# Editing a minibinder against a tetratricopeptide repeat protein

The target is a tetratricopeptide repeat-containing protein from Streptosporangiaceae.

Target sequence: MIQGRDGSSDFSANESGKPDGDVYDWFQRGSRLLKEGSPAAAAALLERAAEAEPESRSIREALARAQFNSRQYAQAVDSFRQIVAANPAEDYAYYGLGLALWRTGDMEAAQEPLAIAVAMRPDQRHYVTALNSVRATLRARRAAS

Starting binder, 63 residues: NHAGESPGQRRARLKKLAKTRDLAKNLRKAIAAGKADGDADPAYVRAWERKLRLLRVQEKELM

Modelled complex:
């Protein structure tokens, strides 16, 4: 296990375990990949950025979107929950949480965050449409069973 | 209790405070309508009341 060199500096030059690049680079590259329609690759970089700066609102928002757009819905649920826990005034994050829960198949759980988003911003038509669609889907499932 | 706050930080805080107040106002309207009109699901009214409490706490922190 001894590294055959005084390369302790070589490993300490590994900057306390940071990979090449820094959080700004990972965030910028991840955001670009998301704009370019590569959300899975974006999510991988944005996860690293979020680990380095877990309190960054911008990184967490980008990560949640990348996870949702790459169909990582369970991970998107967790990311949107972190956003609403840190900032209870983020109406779009309640909406995103509801959509992600709906995509995991937990439509009953999706109703509450969507109802909160609608109550916060009744002027946002897509919030209302999402809530109504989830409720209609649940009603149809009961009628079919 | 915003000692050491830059002018940019103050602008961002006041903008967030205004948004928090607007959202709380909308929740209060939804709660009042839901209680007055028997069509609202009581579980939604309770969820709105919980979130209103959180927004009121956030408002105090931003003030």
């Amino acid at each position: 296990m001894i590294q055959g060199r005084d390369g302790s500096s070589d490993f300490s030059a590994n900057e306390s375990g940071k990979p090449d690049g820094d959080v700004y680079d990972w965030f910028q590259r991840g955001s670009r990949l998301l704009k370019e329609g590569s959300p899975a690759a974006a999510a991988a970089l944005l996860e690293r950025a979020a680990e380095a700066e877990p309190e960054s609102r911008s990184i967490r928002e980008a990560l949640a979107r990348a996870q949702f757009n790459s169909r990582q819905y369970a991970q998107a649920v967790d990311s949107f929950r972190q956003i609403v826990a840190a900032n209870p005034a983020e109406d779009y994050a309640y909406y995103g949480l509801g959509l992600a829960l709906w995509r995991t198949g937990d439509m009953e759980a999706a109703q509450e965050p969507l109802a909160i988003a609608v109550a916060m911003r009744p002027d946002q038509r897509h919030y209302v449409t999402a809530l109504n669609s989830v409720r209609a889907t649940l009603r149809a499932r009961r009628a079919a069973s | 209790n915003h000692a050491g706050e830059s002018p940019g930080q103050r602008r961002a805080r006041l903008k967030k405070l205004a948004k928090t107040r607007d959202l709380a106002k909308n929740l209060r309207k939804a709660i009042a309508a839901g209680k007055a009109d028997g069509d609202a699901d009581p579980a939604y009214v309770r969820a709105w009341e919980r979130k209103l409490r959180l927004l009121r706490v956030q408002e105090k922190e931003l003030m």

The site on the target combines loop residues, including P88, A89, E90 and P122, with helical residues, including Y94, E112, A115, I116, A119 and M120. The binder meets it with two helices.

All structures and outcomes here are computed predictions, and none has been checked by experiment. Each candidate is made from the baseline, the best design so far, and compared with it. Edits always refer to binder residues.

## A47H and Q58M

Q: On the binder's second helix, A47 rests against target E112, and Q58 against target P88. What do A47H and Q58M do together?

A: Predicted binding is much weaker, and the binder has no reliable placement. Histidine may crowd a spot that fits alanine, but the two edits cannot be separated.

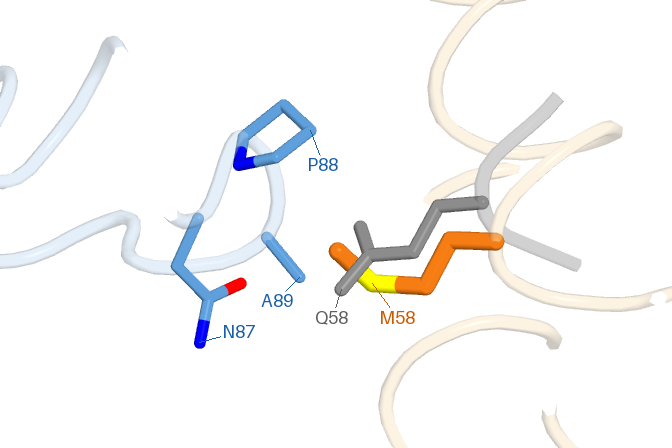
Q58M is shown with target N87, P88 and A89, with the old side chain gray, the new one orange and target residues blue. Throughout, dashed lines are the polar contacts of just the one model drawn; the text follows the consensus of the predictions, so the two can differ.

## A47K

Q: A47K replaces the methyl group touching target E112 with a long, positive side chain. How does it fare?

A: Modelled binding weakens sharply, leaving the pose uncertain. A salt bridge looks plausible on paper, but there may be too little room for lysine.

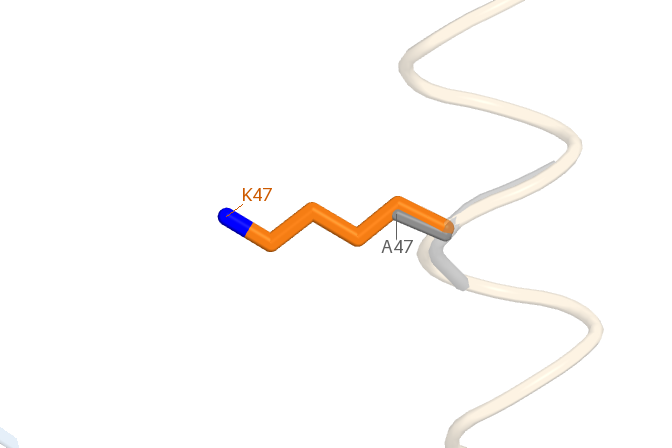
A47K is shown with the old binder laid onto the new pose.

## L23F

Q: L23, on the first helix, nestles among target A89, M120 and R121. What happens with the aromatic edit L23F?

A: The candidate is predicted to bind far more weakly, with no dependable contacts. Both residues are hydrophobic, so the ring's size or shape is the likely problem.

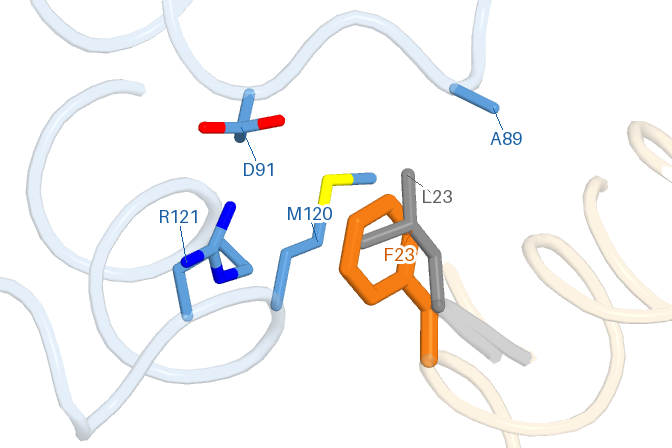
L23F appears with target A89, D91, M120 and R121.

## L54N

Q: L54, on the second helix, lies against target P88. What follows from L54N?

A: Much weaker binding is predicted, without a settled pose. Proline's ring offers a nonpolar surface, which a polar amide probably covers less well than leucine.

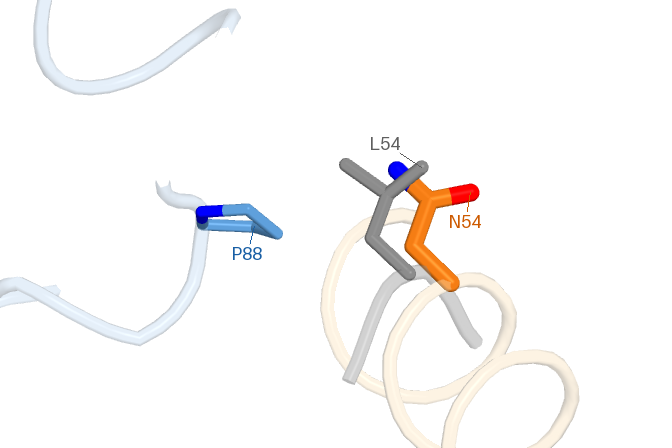
L54N is shown with target P88.

## K16A and L27R

Q: On the first helix, K16 only grazes target N87, while L27 contacts target A119 and M120. What is the effect of K16A with L27R?

A: Predicted binding becomes far weaker, and the binder's position is unclear. Putting a charge against nonpolar residues is a plausible cause, though K16A may contribute.

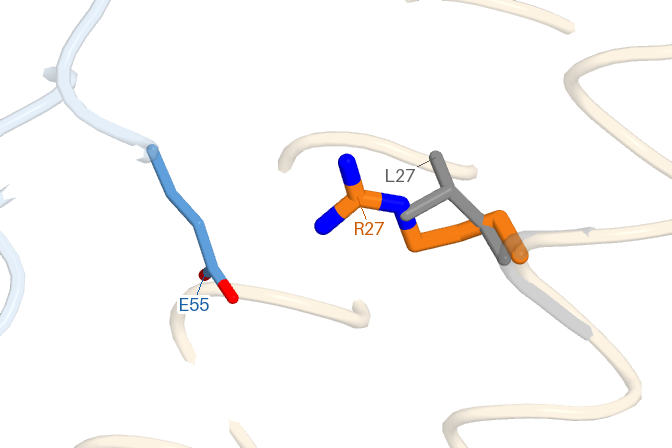
L27R is shown with target E55, the old binder overlaid on the new pose.

## A24M

Q: A24, on the first helix, has no consistent contact with the target. What does A24M do?

A: Predicted binding is stronger, and A24M joins the baseline. Methionine makes no consistent target contact either, so the contacts do not explain the gain.

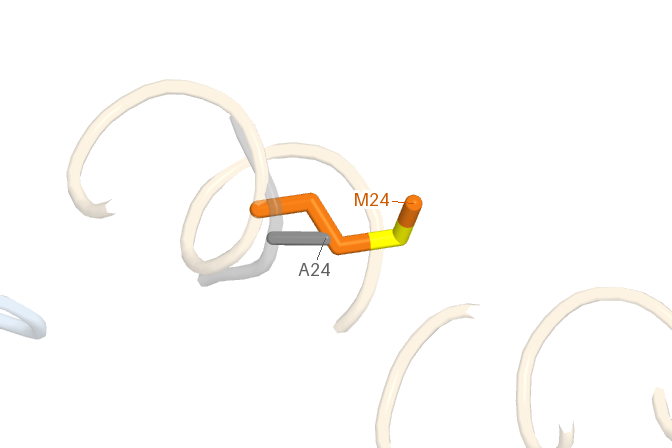
A24M is shown in close-up.

## Y44I and L55W

Q: On the second helix, Y44 hydrogen-bonds to target Q111 and touches A115, L131 and R135. Binder L55 sits against target P88 and A89. How do Y44I and L55W fare?

A: The pair gives much weaker computed binding and no trustworthy pose. Either tyrosine's removal or tryptophan's bulk could be responsible; this candidate alone cannot say which.

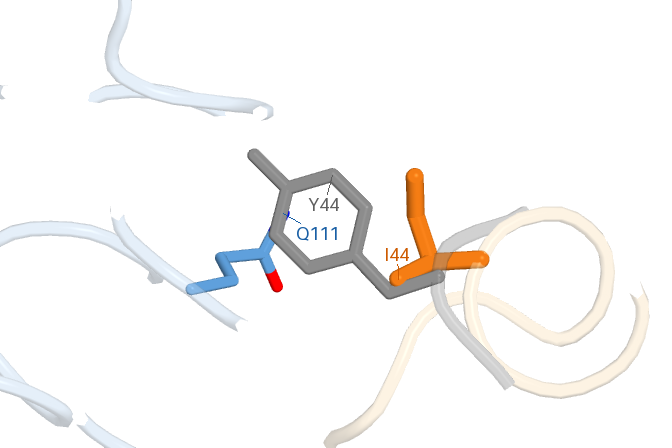
Y44I is shown with target Q111, the old binder overlaid on the new pose.

## N26I

Q: N26, on the first helix, hydrogen-bonds to the backbone of target M120 and touches M120 and P122. What comes of N26I?

A: Binding is expected to be far weaker, and the interface is unresolved. Isoleucine's side chain cannot hydrogen-bond and branches close to the backbone, and either feature might matter.

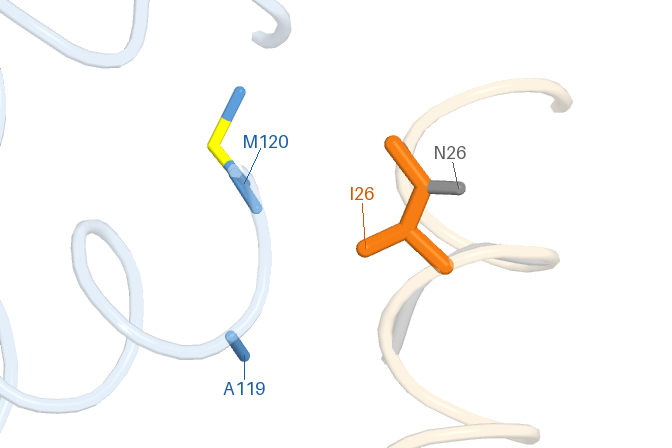
N26I appears in an overlay with target A119 and M120.

## L23M

Q: L23M puts a flexible, unbranched chain where leucine meets target A89, M120 and R121. What is the result?

A: Even this conservative edit makes predicted binding much weaker, with no clear placement. Taken with L23F, it suggests that leucine's particular shape matters.

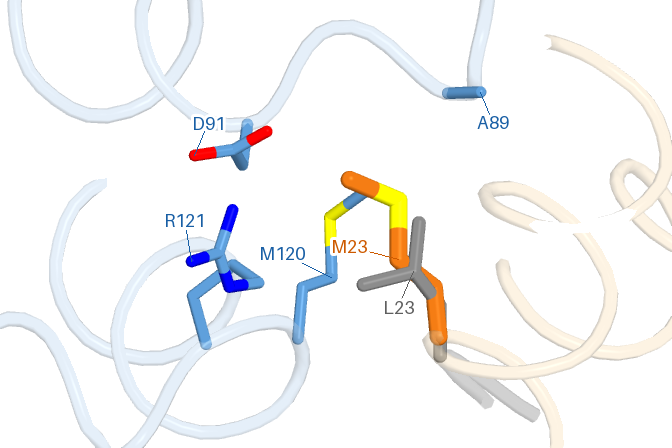
L23M is shown with target A89, D91, M120 and R121.

## L55A

Q: L55 covers target P88 and A89. What happens when L55A trims it to a methyl group?

A: Modelled binding is much weaker, and no firm pose emerges. Alanine is probably too short to maintain the packing against this loop.

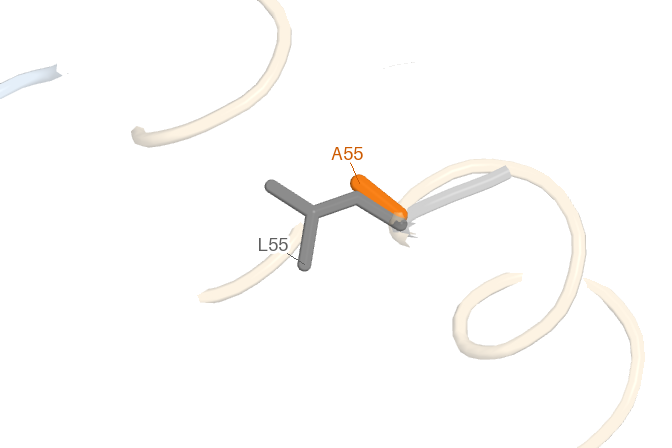
L55A is shown with the old binder laid onto the new pose.

## K51R and L55Y

Q: K51, on the second helix, hydrogen-bonds to target Y94 and lies along Y94 and I116. Binder L55 touches target P88 and A89. What do K51R and L55Y bring?

A: They bring far weaker predicted binding and an uncertain interface. The positive charge is retained, so added bulk at either position is a reasonable suspect.

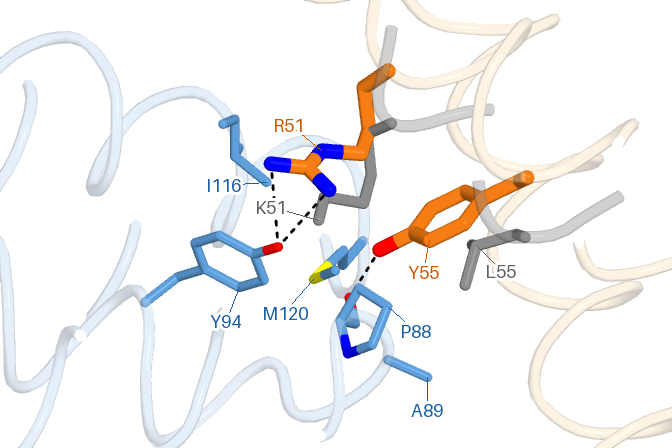
K51R and L55Y appear with target P88, A89, Y94, I116 and M120.

## L23E

Q: Target R121 is one of L23's neighbours, along with A89 and M120. How does the acidic edit L23E fare?

A: Computed binding weakens greatly, with no reliable pose. The cost of burying a carboxylate beside alanine and methionine probably outweighs any attraction to arginine.

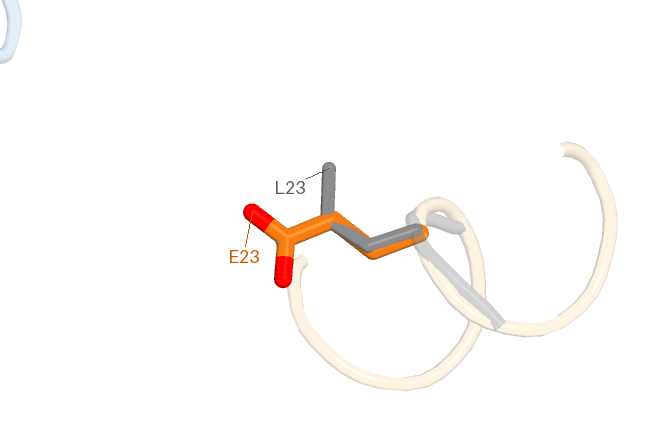
L23E is shown with the old binder superimposed on the new pose.

## N26F

Q: N26F exchanges the amide that contacts target M120 and P122 for an aromatic ring. What follows?

A: The prediction is much weaker binding, without dependable contacts. Aromatic rings can pack well against proline, but this one, like isoleucine, may be an awkward shape for the space.

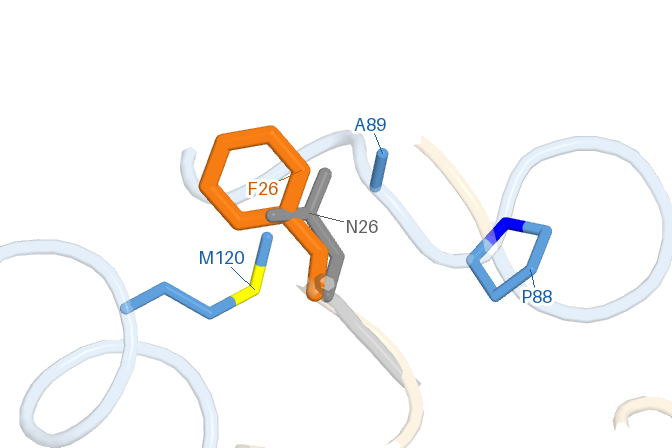
N26F appears in an overlay with target P88, A89 and M120.

## A47W and K51W

Q: In this baseline, A47 touches target E112 and I116, while K51 meets target Y94 and I116. What happens with A47W and K51W?

A: Predicted binding is far weaker, and the binder's placement is doubtful. Two large rings one helical turn apart probably overcrowd the interface, although neither is tested alone.

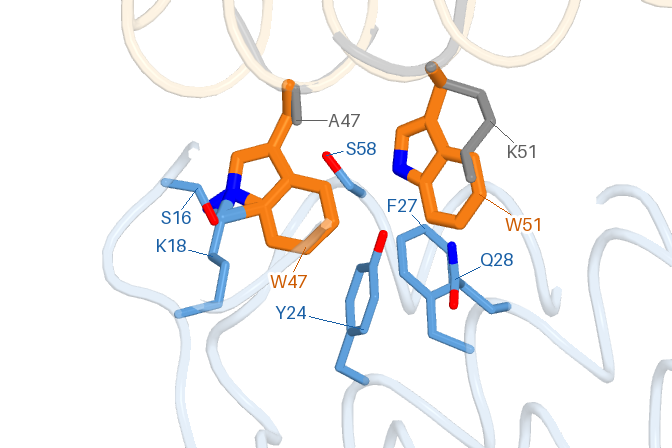
A47W and K51W appear in an overlay with target S16, K18, Y24, F27, Q28 and S58.

## L55I

Q: L55I keeps the size of the side chain against target P88 and A89 but moves its branch point. What is the effect?

A: Modelled binding is weaker, so leucine stays. Isoleucine still touches both residues, but binder W48 loses its hydrogen bond to the backbone of target A115. The altered shape may shift how the second helix sits.

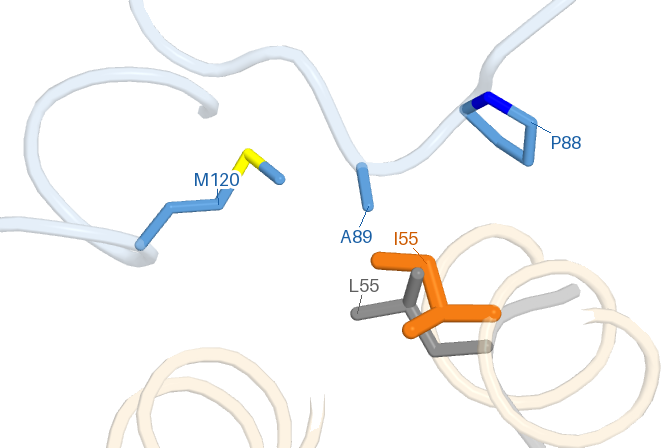
L55I is shown with target P88, A89 and M120.

## L27Y and L54Y

Q: L27 rests on target A119 and M120, and L54 on target P88. How do L27Y and L54Y compare?

A: Far weaker binding is predicted, with no settled pose. These nonpolar contacts may not accommodate tyrosine's larger, hydroxyl-tipped ring, though either edit could account for the loss.

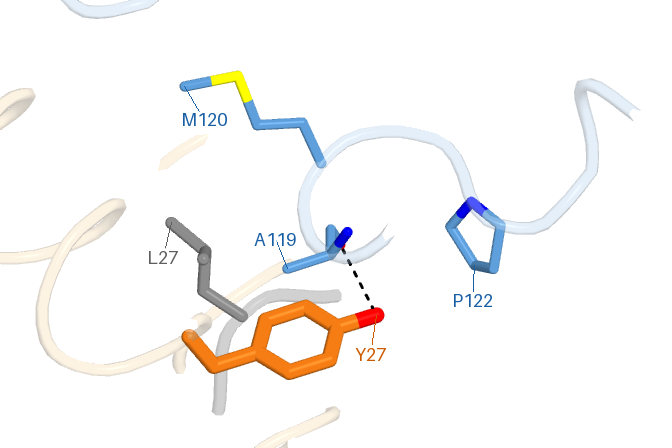
L27Y is shown with target A119, M120 and P122.

## Y44I

Q: Y44 hydrogen-bonds to target Q111 and reaches A115, L131 and R135. What does Y44I do by itself?

A: It makes predicted binding stronger and enters the baseline alongside A24M. Isoleucine sits against target E112 and A115, giving up tyrosine's other contacts. Binder L27 also loses touch with target A119, and binder Q58 loses a hydrogen bond to target N87.

A compact nonpolar group may fit this target helix better, though the contacts alone do not explain the gain. The result points to L55W as the likely problem in the earlier pairing.

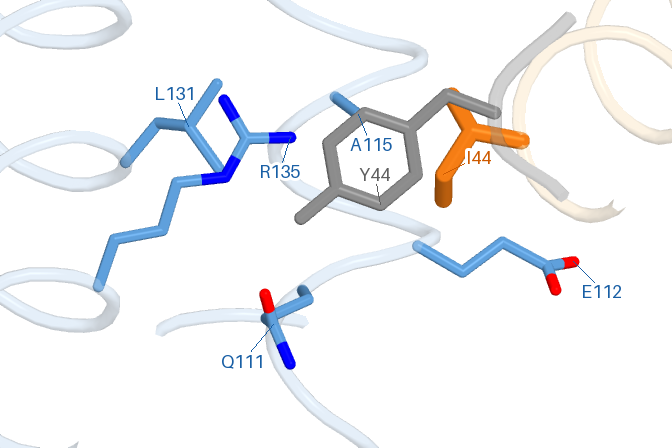
Y44I is shown with target Q111, E112, A115, L131 and R135.

## N26M and K51V

Q: N26 touches target M120 and P122, hydrogen-bonding to the M120 backbone. K51 touches target Y94 and I116, hydrogen-bonding to Y94. What comes of N26M with K51V?

A: Stronger binding is predicted, and both edits are kept. Each new residue retains the old packing partners without the hydrogen bond, and binder Q58 regains its bond to target N87.

Flexible methionine may fit where isoleucine and phenylalanine do not, which suggests that shape was their difficulty. Valine may supply nonpolar contact without the cost of partly burying a charge. Neither edit can be credited separately.

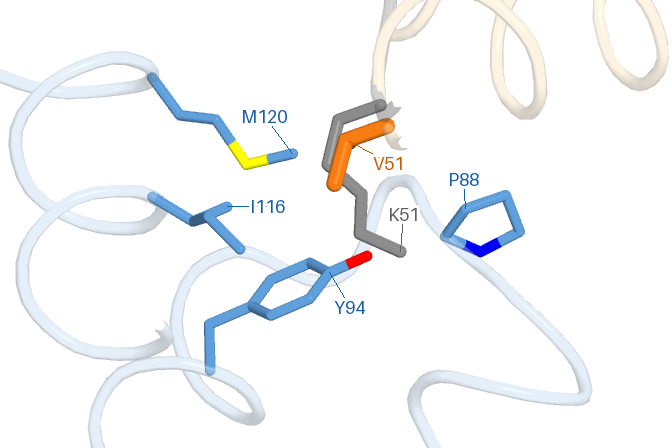
K51V is shown with target P88, Y94, I116 and M120.

## The resulting design

The best design overall carries A24M, N26M, Y44I and K51V. Its predicted binding is much stronger than that of the start, and its interface is modelled with confidence.

Final sequence: NHAGESPGQRRARLKKLAKTRDLMKMLRKAIAAGKADGDADPAIVRAWERVLRLLRVQEKELM

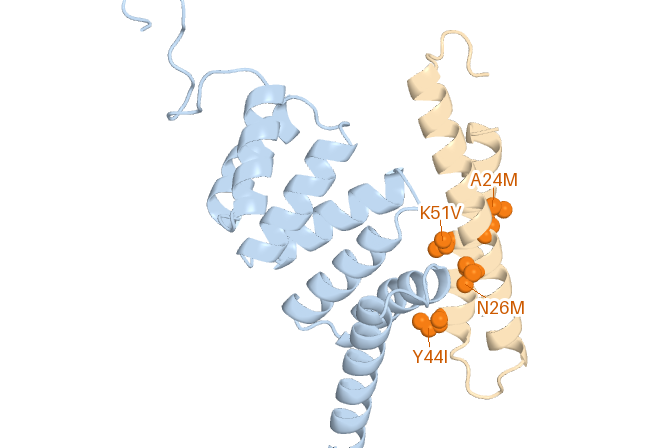
The whole final complex shows the target in pale blue and the binder in pale orange, with side chains that differ from the start as orange spheres.

## What this target wants from a binder

The predictions favor closely fitted nonpolar side chains on both binder helices. On the first, L23, M26 and L27 gather around target M120. Leucine is preferred at position 23 over the aromatic, unbranched and acidic alternatives tried.

On the second helix, the favored arrangement has compact hydrophobic residues, with I44 against target E112 and A115, and V51 against target Y94 and I116. Position 47 stays small, while leucines at 54 and 55 cover the target's P88 loop. Methionine at binder position 24 is also favored, despite lacking steady target contact.

Polar contacts complete the interface. Binder K19 forms salt bridges with target E90 and D91, and binder R50 with target E112. Binder Q58 hydrogen-bonds to target N87, while binder W48 bonds to the backbone of target A115 and lies against I116 and A119. K19, W48 and R50 are never edited, so their importance is inferred from contacts alone.

The predictions argue against lysine at 47, isoleucine or phenylalanine at 26, asparagine at 54, and a shortened or differently branched residue at 55. Paired edits also cast doubt on large side chains at 27, 47, 51, 54 and 55. On this surface, a good nonpolar fit appears to count for more than added bulk or keeping every hydrogen bond.